The target was a glyoxalase from Lactobacillaceae.

Target sequence: MFAKNTSVMLYVDDLAAECAFWRAIGFQIIIDECDGPVPYFAMKTAPEATLTLIVYDRDFIKKASPEVVDNQPSMLFEVADLQATYQLIKKVSDLVSPINNEPFPNFAFQSPAGNFYAVKEADK

Starting nanobody sequence: QVQLVQSGGGLVQAGGSLRLSCAASVRDVRIFSMGWYRQAPGKQRELVADIMHDGLIYYADSGKGRFTISRDNAKNTVYLQMNRLKPEDTAVYYCHAVYTDDGYGRAWGQGTQVTVSS

Predicted complex (target, then binder):
């Protein structure tokens, strides 16, 4: 029987750049240990979210557990206002796809680590 | 607020073993990580071992292969089993936790002296 909380781990080369990026696009940083001996930060899309994204320093994890360091999840984020979010992300991301309307309005953006993530508008 | 209470430690001859314990008193908080640090006289505090949020374990090179960290989640207690101790392991050992409550915080234990005689 699964509990309601879930965590996803991301592994990145530049924690400071990642933390600034995710904060700038509206993520809530709930733990900031980027300068600590075990470097990471944790974030949520909203205060009530039951999914926590934990962003670790890749070089540190490579020492602790090299078998996971190349894992990269595919993720889809839902947002209240797709156009507003698109404009916000374009200001800070190095690469944002055009909005594609098929099969529904969506776009993808690149994080500082070079990973791509998809975005769609939340259903009401 | 989290309080960490340590036990264990003491004087042991080189080659011996010790087990350190650290219990967290928690209410309405979520522990993200727990680990052990040490500080020898005149040196900076250094990481020894950590159990990360996802269960991955880090060991510093100084204790890798000799030290084992474990956690009893039901008791919110972390342990450090130290085997084949060397005089250079002599230090004050501190447990550490990262946790969330209304914000987030760090907690340190009171420190436990470990002395390894030759």
């Amino acid at each position: 029987m699964f509990a309601k909380n879930t965590s996803v781990m991301l592994y990145v080369d530049d924690l400071a750049a990642e933390c600034a990026f995710w904060r700038a696009i509206g993520f809530q940083i709930i733990i900031d240990e980027c300068d600590g001996p075990v470097p990471y930060f944790a974030m949520k899309t909203a205060p009530e979210a039951t999914l926590t994204l934990i962003v670790y320093d890749r070089d540190f994890i490579k020492k602790a557990s090299p078998e996971v360091v190349d894992n990269q999840p595919s993720m889809l984020f839902e947002v209240a206002d797709l156009q507003a979010t698109y404009q916000l992300i374009k200001k800070v991301s190095d690469l944002v796809s055009p909005i594609n309307n098929e099969p529904f309005p969506n776009f993808a953006f690149q994080s500082p680590a070079g990973n791509f993530y998809a975005v769609k508008e939340a259903d009401k | 607020q989290v309080q960490l209470v340590q036990s264990g430690g003491g004087l042991v001859q080189a080659g011996g073993s010790l087990r350190l314990s650290c219990a967290a008193s928690v209410r309405d908080v979520r522990i993200f990580s727990m680990g052990w640090y040490r500080q020898a006289p005149g040196k900076q505090r250094e990481l020894v071992a950590d159990i990360m949020h996802d269960g991955l374990i880090y060991y510093a090179d100084s204790g890798k292969g000799r030290f084992t960290i474990s956690r009893d989640n039901a008791k919110n207690t972390v342990y450090l089993q130290m085997n084949r101790l060397k005089p250079e392991d002599t230090a004050v050992y501190y447990c550490h936790a990262v946790y969330t409550d209304d914000g987030y915080g760090r907690a340190w234990g009171q420190g436990t002296q470990v002395t390894v005689s030759s």

Every structure and every effect on binding described here was computed, and none was measured in an experiment.

After M52Y+V98P, the binder showed a large predicted loss in affinity relative to the starting design, which remained the parent. Binder M52 had rested against target Y56, F60 and I61, and binder V98 against target I31 and E33. The variant could not be placed reliably. Tyrosine may have crowded the first site, or proline may have distorted the backbone entering CDR3.

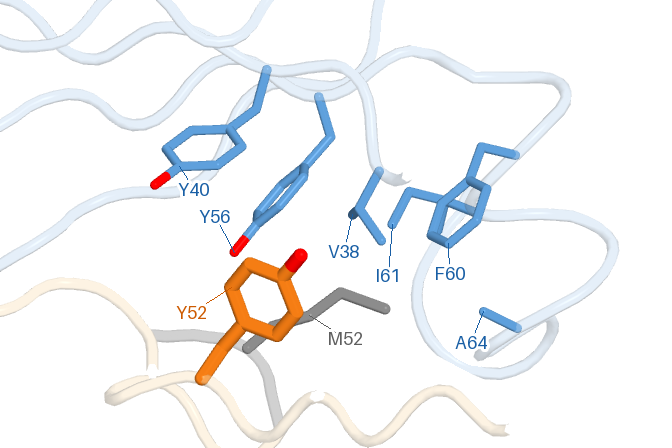
Binder M52Y near target Y56, F60 and I61, with the old side chain gray, the new one orange and target residues blue. Here and below, any dashes link polar atoms that lie close in one sampled model; a bond that most other predictions lack is treated as absent in the text.

In the S33A+Y104Q variant, predicted binding was stronger than in the parent. CDR1 position 33 only grazed target Y40, before and after. In CDR3, glutamine gave up much of the tyrosine's packing but still touched target I31 and kept the hydrogen bonds to target E33 and the D32 backbone, suggesting that the ring was dispensable. New hydrogen bonds joined binder R30 to target T52 and binder D54 to target Y56, although some framework packing was lost. This variant became the parent.

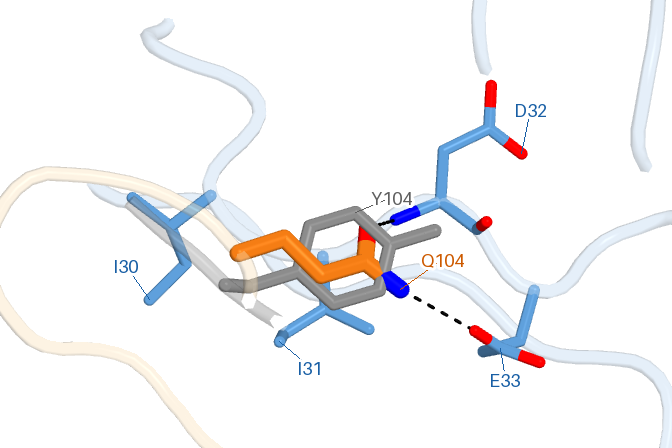
Binder Y104Q beside target I30, I31, D32 and E33.

Per the model, L56T+Y58K+Y99L+T100S probably lowered affinity sharply. No dependable complex emerged, and the parent was kept. In CDR2, L56 had covered target Y56 and I61, and binder Y58 had covered target V38 and F60, while the two CDR3 residues had made only glancing contact. Putting more polar side chains against that hydrophobic patch was one plausible cause.

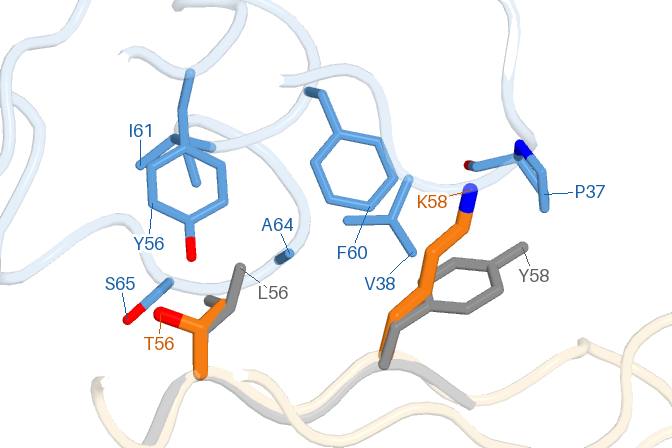
Binder L56T+Y58K laid onto the parent's pose, near target V38, Y56, F60 and I61.

The sequence containing F32T+D54Y+T100W was predicted to bind far more loosely and was dropped. F32 in CDR1 had nestled among target I30, I31, A42, T52 and I54, a strand surface that threonine was probably too small to cover. The variant also replaced binder D54, a hydrogen-bond partner of target Y56, and added bulk at the lightly engaged binder position 100. Its own placement was too uncertain to interpret.

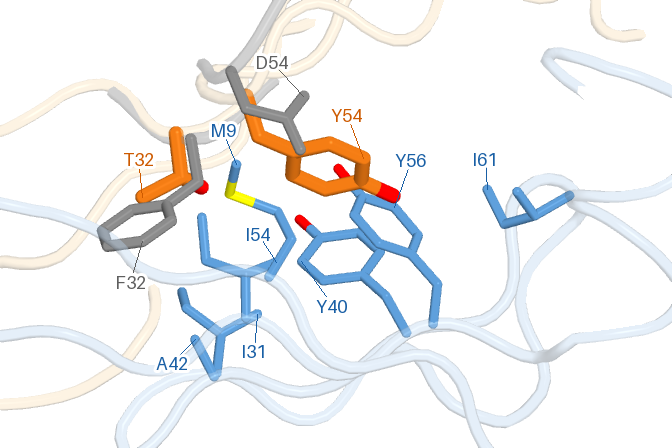
Binder F32T+D54Y overlaid on the parent's pose, with target M9, I31, A42, I54 and Y56.

When L56N+Y58V+V98S+T100V was applied, computed binding went down steeply, so the parent stood. Binder N56 traded packing against target Y56 and I61 for a hydrogen bond to target S65. Binder S98 lost the valine's hold on target I31 and only brushed E33 and Y40. Binder V58 still reached target V38 and F60, and binder V100 engaged target I30 and I31 more closely than threonine had. The new contacts apparently did not make up for the lost nonpolar packing.

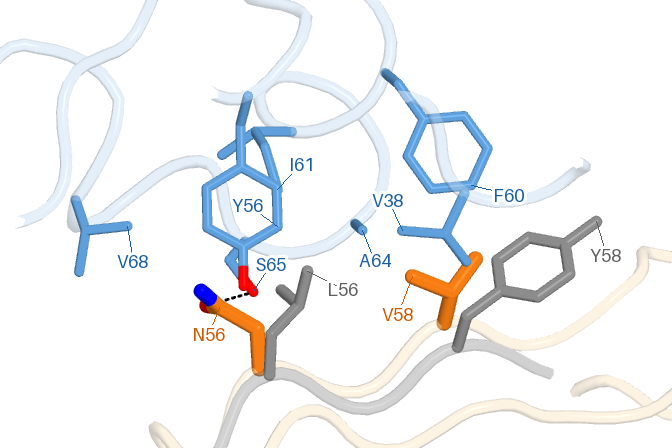
Binder L56N+Y58V with target V38, Y56, F60, I61 and S65.

Modelled binding after F32V+T100Q+Q104N+R106N was much weaker, with no trustworthy binding mode, and none of the mutations was kept. The binder lost both the F32 ring and the R106 charge that had formed a salt bridge with target E33. Its shorter N104 may also have fallen short of the glutamine's hydrogen-bond partners. These effects could not be separated.

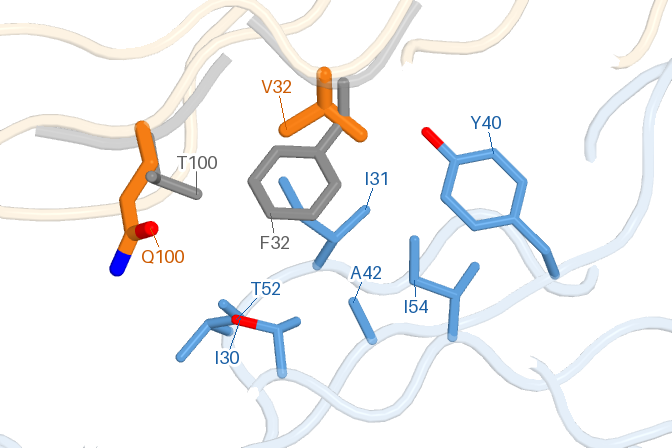
Binder F32V+T100Q superimposed on the parent's pose, near target I30, I31, A42, T52 and I54.

After D54V+L56H+Y99M, the binder showed a heavy loss in predicted affinity, and the parent was retained. The new contacts could not be established. Valine had no way to reproduce the side-chain hydrogen bonding of binder D54, which had engaged target Y56, and histidine was probably a poorer match than leucine for the nonpolar surface of target Y56 and I61.

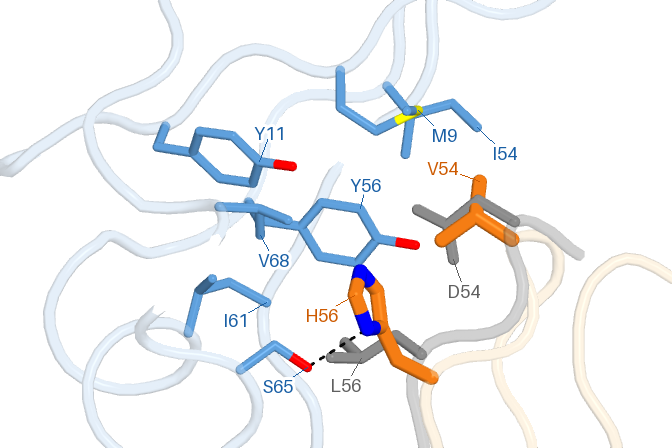
Binder D54V+L56H near target M9, Y56, I61 and S65.

In the Y58F+Y99I variant, the predicted association was far weaker than in the parent, and the pair was discarded. Local contacts did not explain this: binder F58 still lay against target V38 and F60, and binder position 99 still skimmed target I31. Nearby, however, binder V98 lost target E33, and binder Q104 lost target I31 and its hydrogen bond to the D32 backbone. Binder Y99 may have helped hold CDR3 in shape, though its role was not isolated.

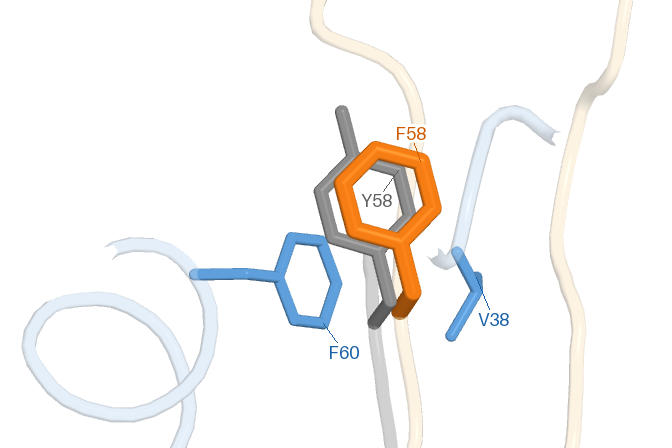
Binder Y58F beside target V38 and F60.

According to the model, R30N+V98W probably reduced affinity by a wide margin. It gave no convincing complex and was set aside. R30 in CDR1 had hydrogen-bonded to target T52, a distance asparagine might not span. Tryptophan was likely too large for the space that binder V98 had filled against target I31 and E33.

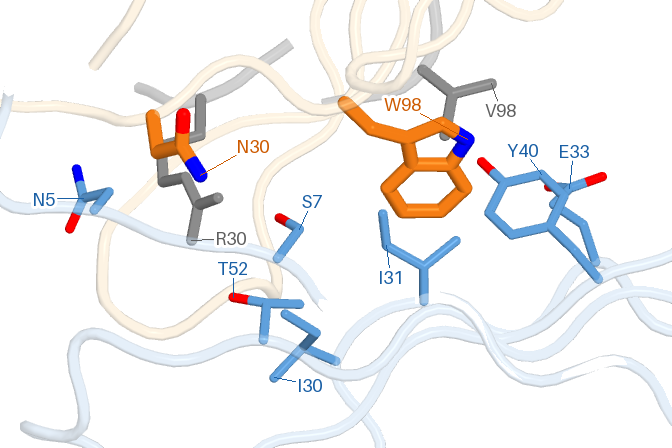
Binder R30N+V98W with target N5, S7, I31, E33 and T52.

The sequence containing D54P+I57L was predicted to bind more tightly and became the parent. Binder P54 stayed against target M9 and Y56 without the aspartate's hydrogen bond, while binder position 57 remained at the fringe of target A64. Packing shifted around them: binder M52 left target Y40 for F60 and I61, and framework Y37 regained target P37, while binder L56 and Y58 lost target Y56 and V38, respectively. Proline may have stiffened the CDR2 turn in a useful shape, but neither mutation was tried alone.

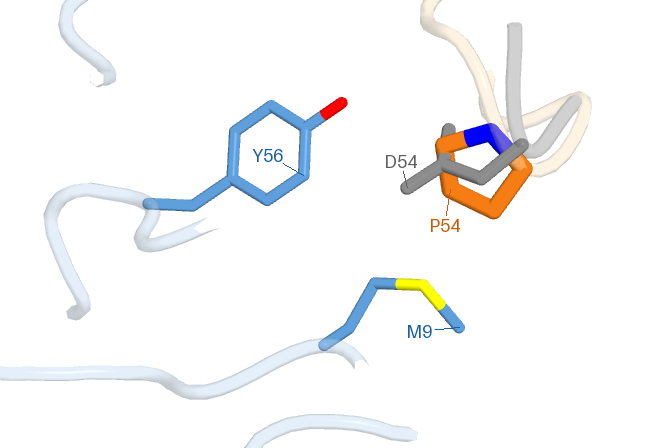
Binder D54P next to target M9 and Y56.

With L56M+Y99F applied, expected binding fell a long way, and the parent was unchanged. Binder L56 had by then been leaning on target S65, and binder Y99 had scarcely met target I31. The variant had no well-defined placement, and those modest contacts did not account for so large a loss from two conservative mutations.

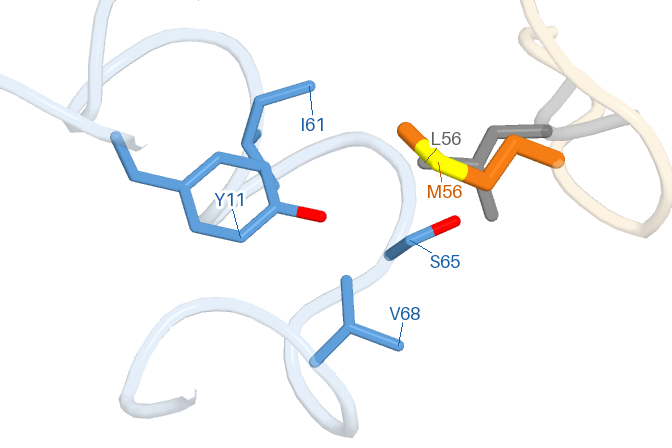
Binder L56M near target Y11, I61, S65 and V68.

Predicted binding after F32M+P54Y was much weaker, and both mutations were abandoned. Binder F32 had spanned target I31, A42, T52 and I54, whereas methionine reached only I31. Binder Y54 kept the packing against target M9 and Y56 and added a hydrogen bond to target Y11. However, the backbone of binder H53 lost its hydrogen bond to target Y56, and binder R30 lost contact with target N5. Poorer coverage of the strands and a disturbed CDR2 turn could both have contributed.

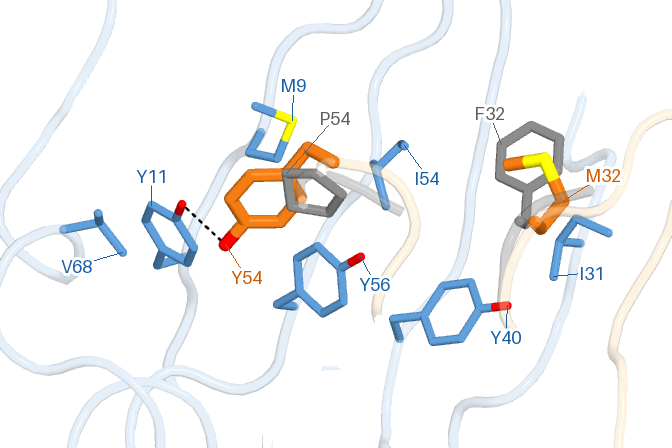
Binder F32M+P54Y with target M9, Y11, I31, I54 and Y56.

After D50R+Y99L+T100L, the binder showed a large computed drop in affinity, so the parent carried on. Binder D50 had sat against target V38, and binder T100 against target I31. No reliable arrangement was found for the variant. A long, oppositely charged arginine may not have fitted at the base of CDR2, though the CDR3 mutations could equally have been responsible.

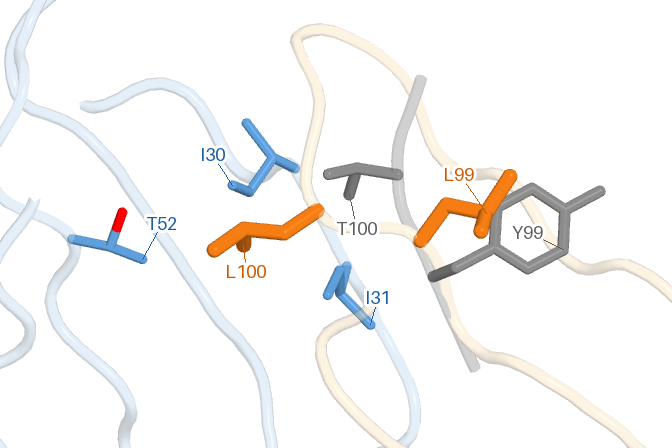
Binder Y99L+T100L near target I30, I31 and T52.

In the M52Q+H53L+T100S variant, modelled binding was stronger, and all three mutations were carried forward. Binder Q52 kept target V38 and Y56, exchanged F60 and I61 for Y40, and hydrogen-bonded to target Y56. Binder L56 moved off target S65 and onto target Y56, F60 and A64. Meanwhile, binder L53 lost the histidine's hydrogen bonds to target S7 and Y56, and binder S100 only brushed target I30 and I31. Glutamine, able both to lie along a tyrosine ring and to form a hydrogen bond, may have helped outweigh those losses.

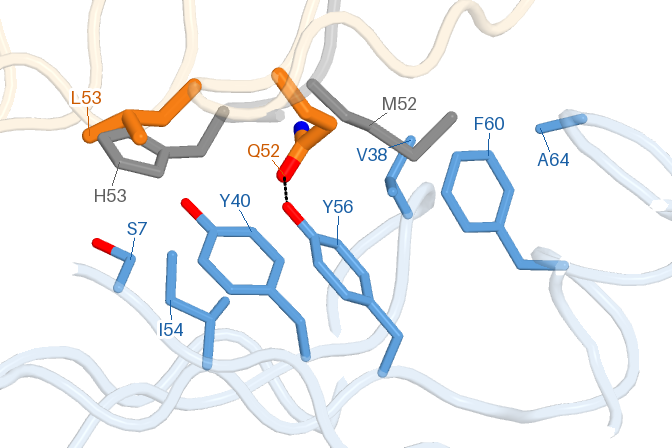
Binder M52Q+H53L with target S7, V38, Y40, I54 and Y56.

Per the model, L53S+L56I+D102G+G103E probably boosted affinity, and the variant replaced the parent. Binder I56 preserved the hydrophobic contact with target Y56, F60 and I61 while letting go of A64. Binder S53, G102 and E103 hardly touched the target. The added contacts came from neighbors: binder P54 reached target I54, and binder S100 settled against target I30 and hydrogen-bonded to its backbone. The benefit may therefore have been indirect, perhaps with glycine letting CDR3 lie closer to the strand.

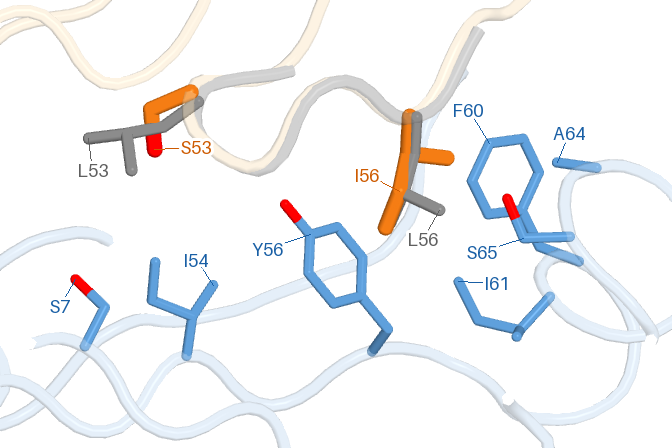
Binder L53S+L56I near target I54, Y56, F60, I61 and A64.

This variant was the best overall, with a confidently modelled interface and far better predicted binding than the starting design. Relative to the start, it carried S33A+M52Q+H53S+D54P+L56I+I57L+T100S+D102G+G103E+Y104Q.

Final sequence: QVQLVQSGGGLVQAGGSLRLSCAASVRDVRIFAMGWYRQAPGKQRELVADIQSPGILYYADSGKGRFTISRDNAKNTVYLQMNRLKPEDTAVYYCHAVYSDGEQGRAWGQGTQVTVSS

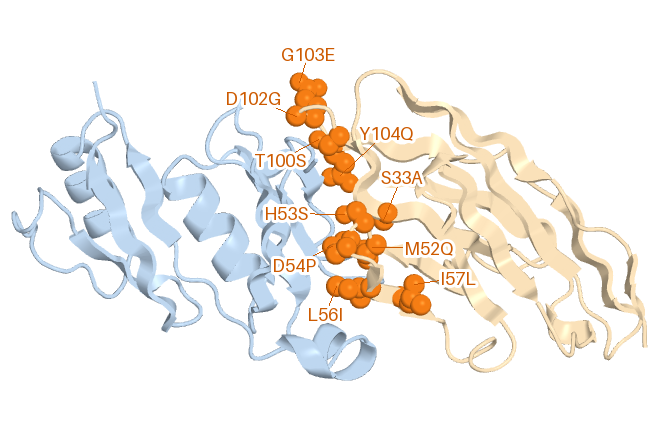
The whole final complex, with the target pale blue, the binder pale orange and side chains that differ from the start as orange spheres.

Taken together, the predictions favored a binder that covered the target's hydrophobic strands and its helix at F60 and I61, with polar contacts alongside. Because mutations always came in groups, the preferences at single positions remained inferences. In CDR1, they favored aromatic F32 over target I30, I31, A42 and I54, and a long R30 hydrogen-bonding to target S7 and T52. In CDR2, they favored the amide of Q52 and a compact P54 against target Y56, leucine or isoleucine at binder position 56 against the helix, and binder Y58 over target V38 and F60. In CDR3, they favored a small nonpolar V98, with S100 and Q104 hydrogen-bonding to the target backbone at I30 and D32, and positively charged R106 paired with target E33. Binder position 53 tolerated quite different side chains.

The changes to avoid, all seen only in variants with much weaker predicted binding, were replacing binder F32, Y58 or V98, putting a polar residue or methionine at binder position 56, and putting anything larger than threonine at position 100. On thinner evidence, the same held for replacing binder R30, D50 or R106. The predictions also favored keeping binder Y99: it made almost no contact with the target, yet every variant that changed it fared far worse.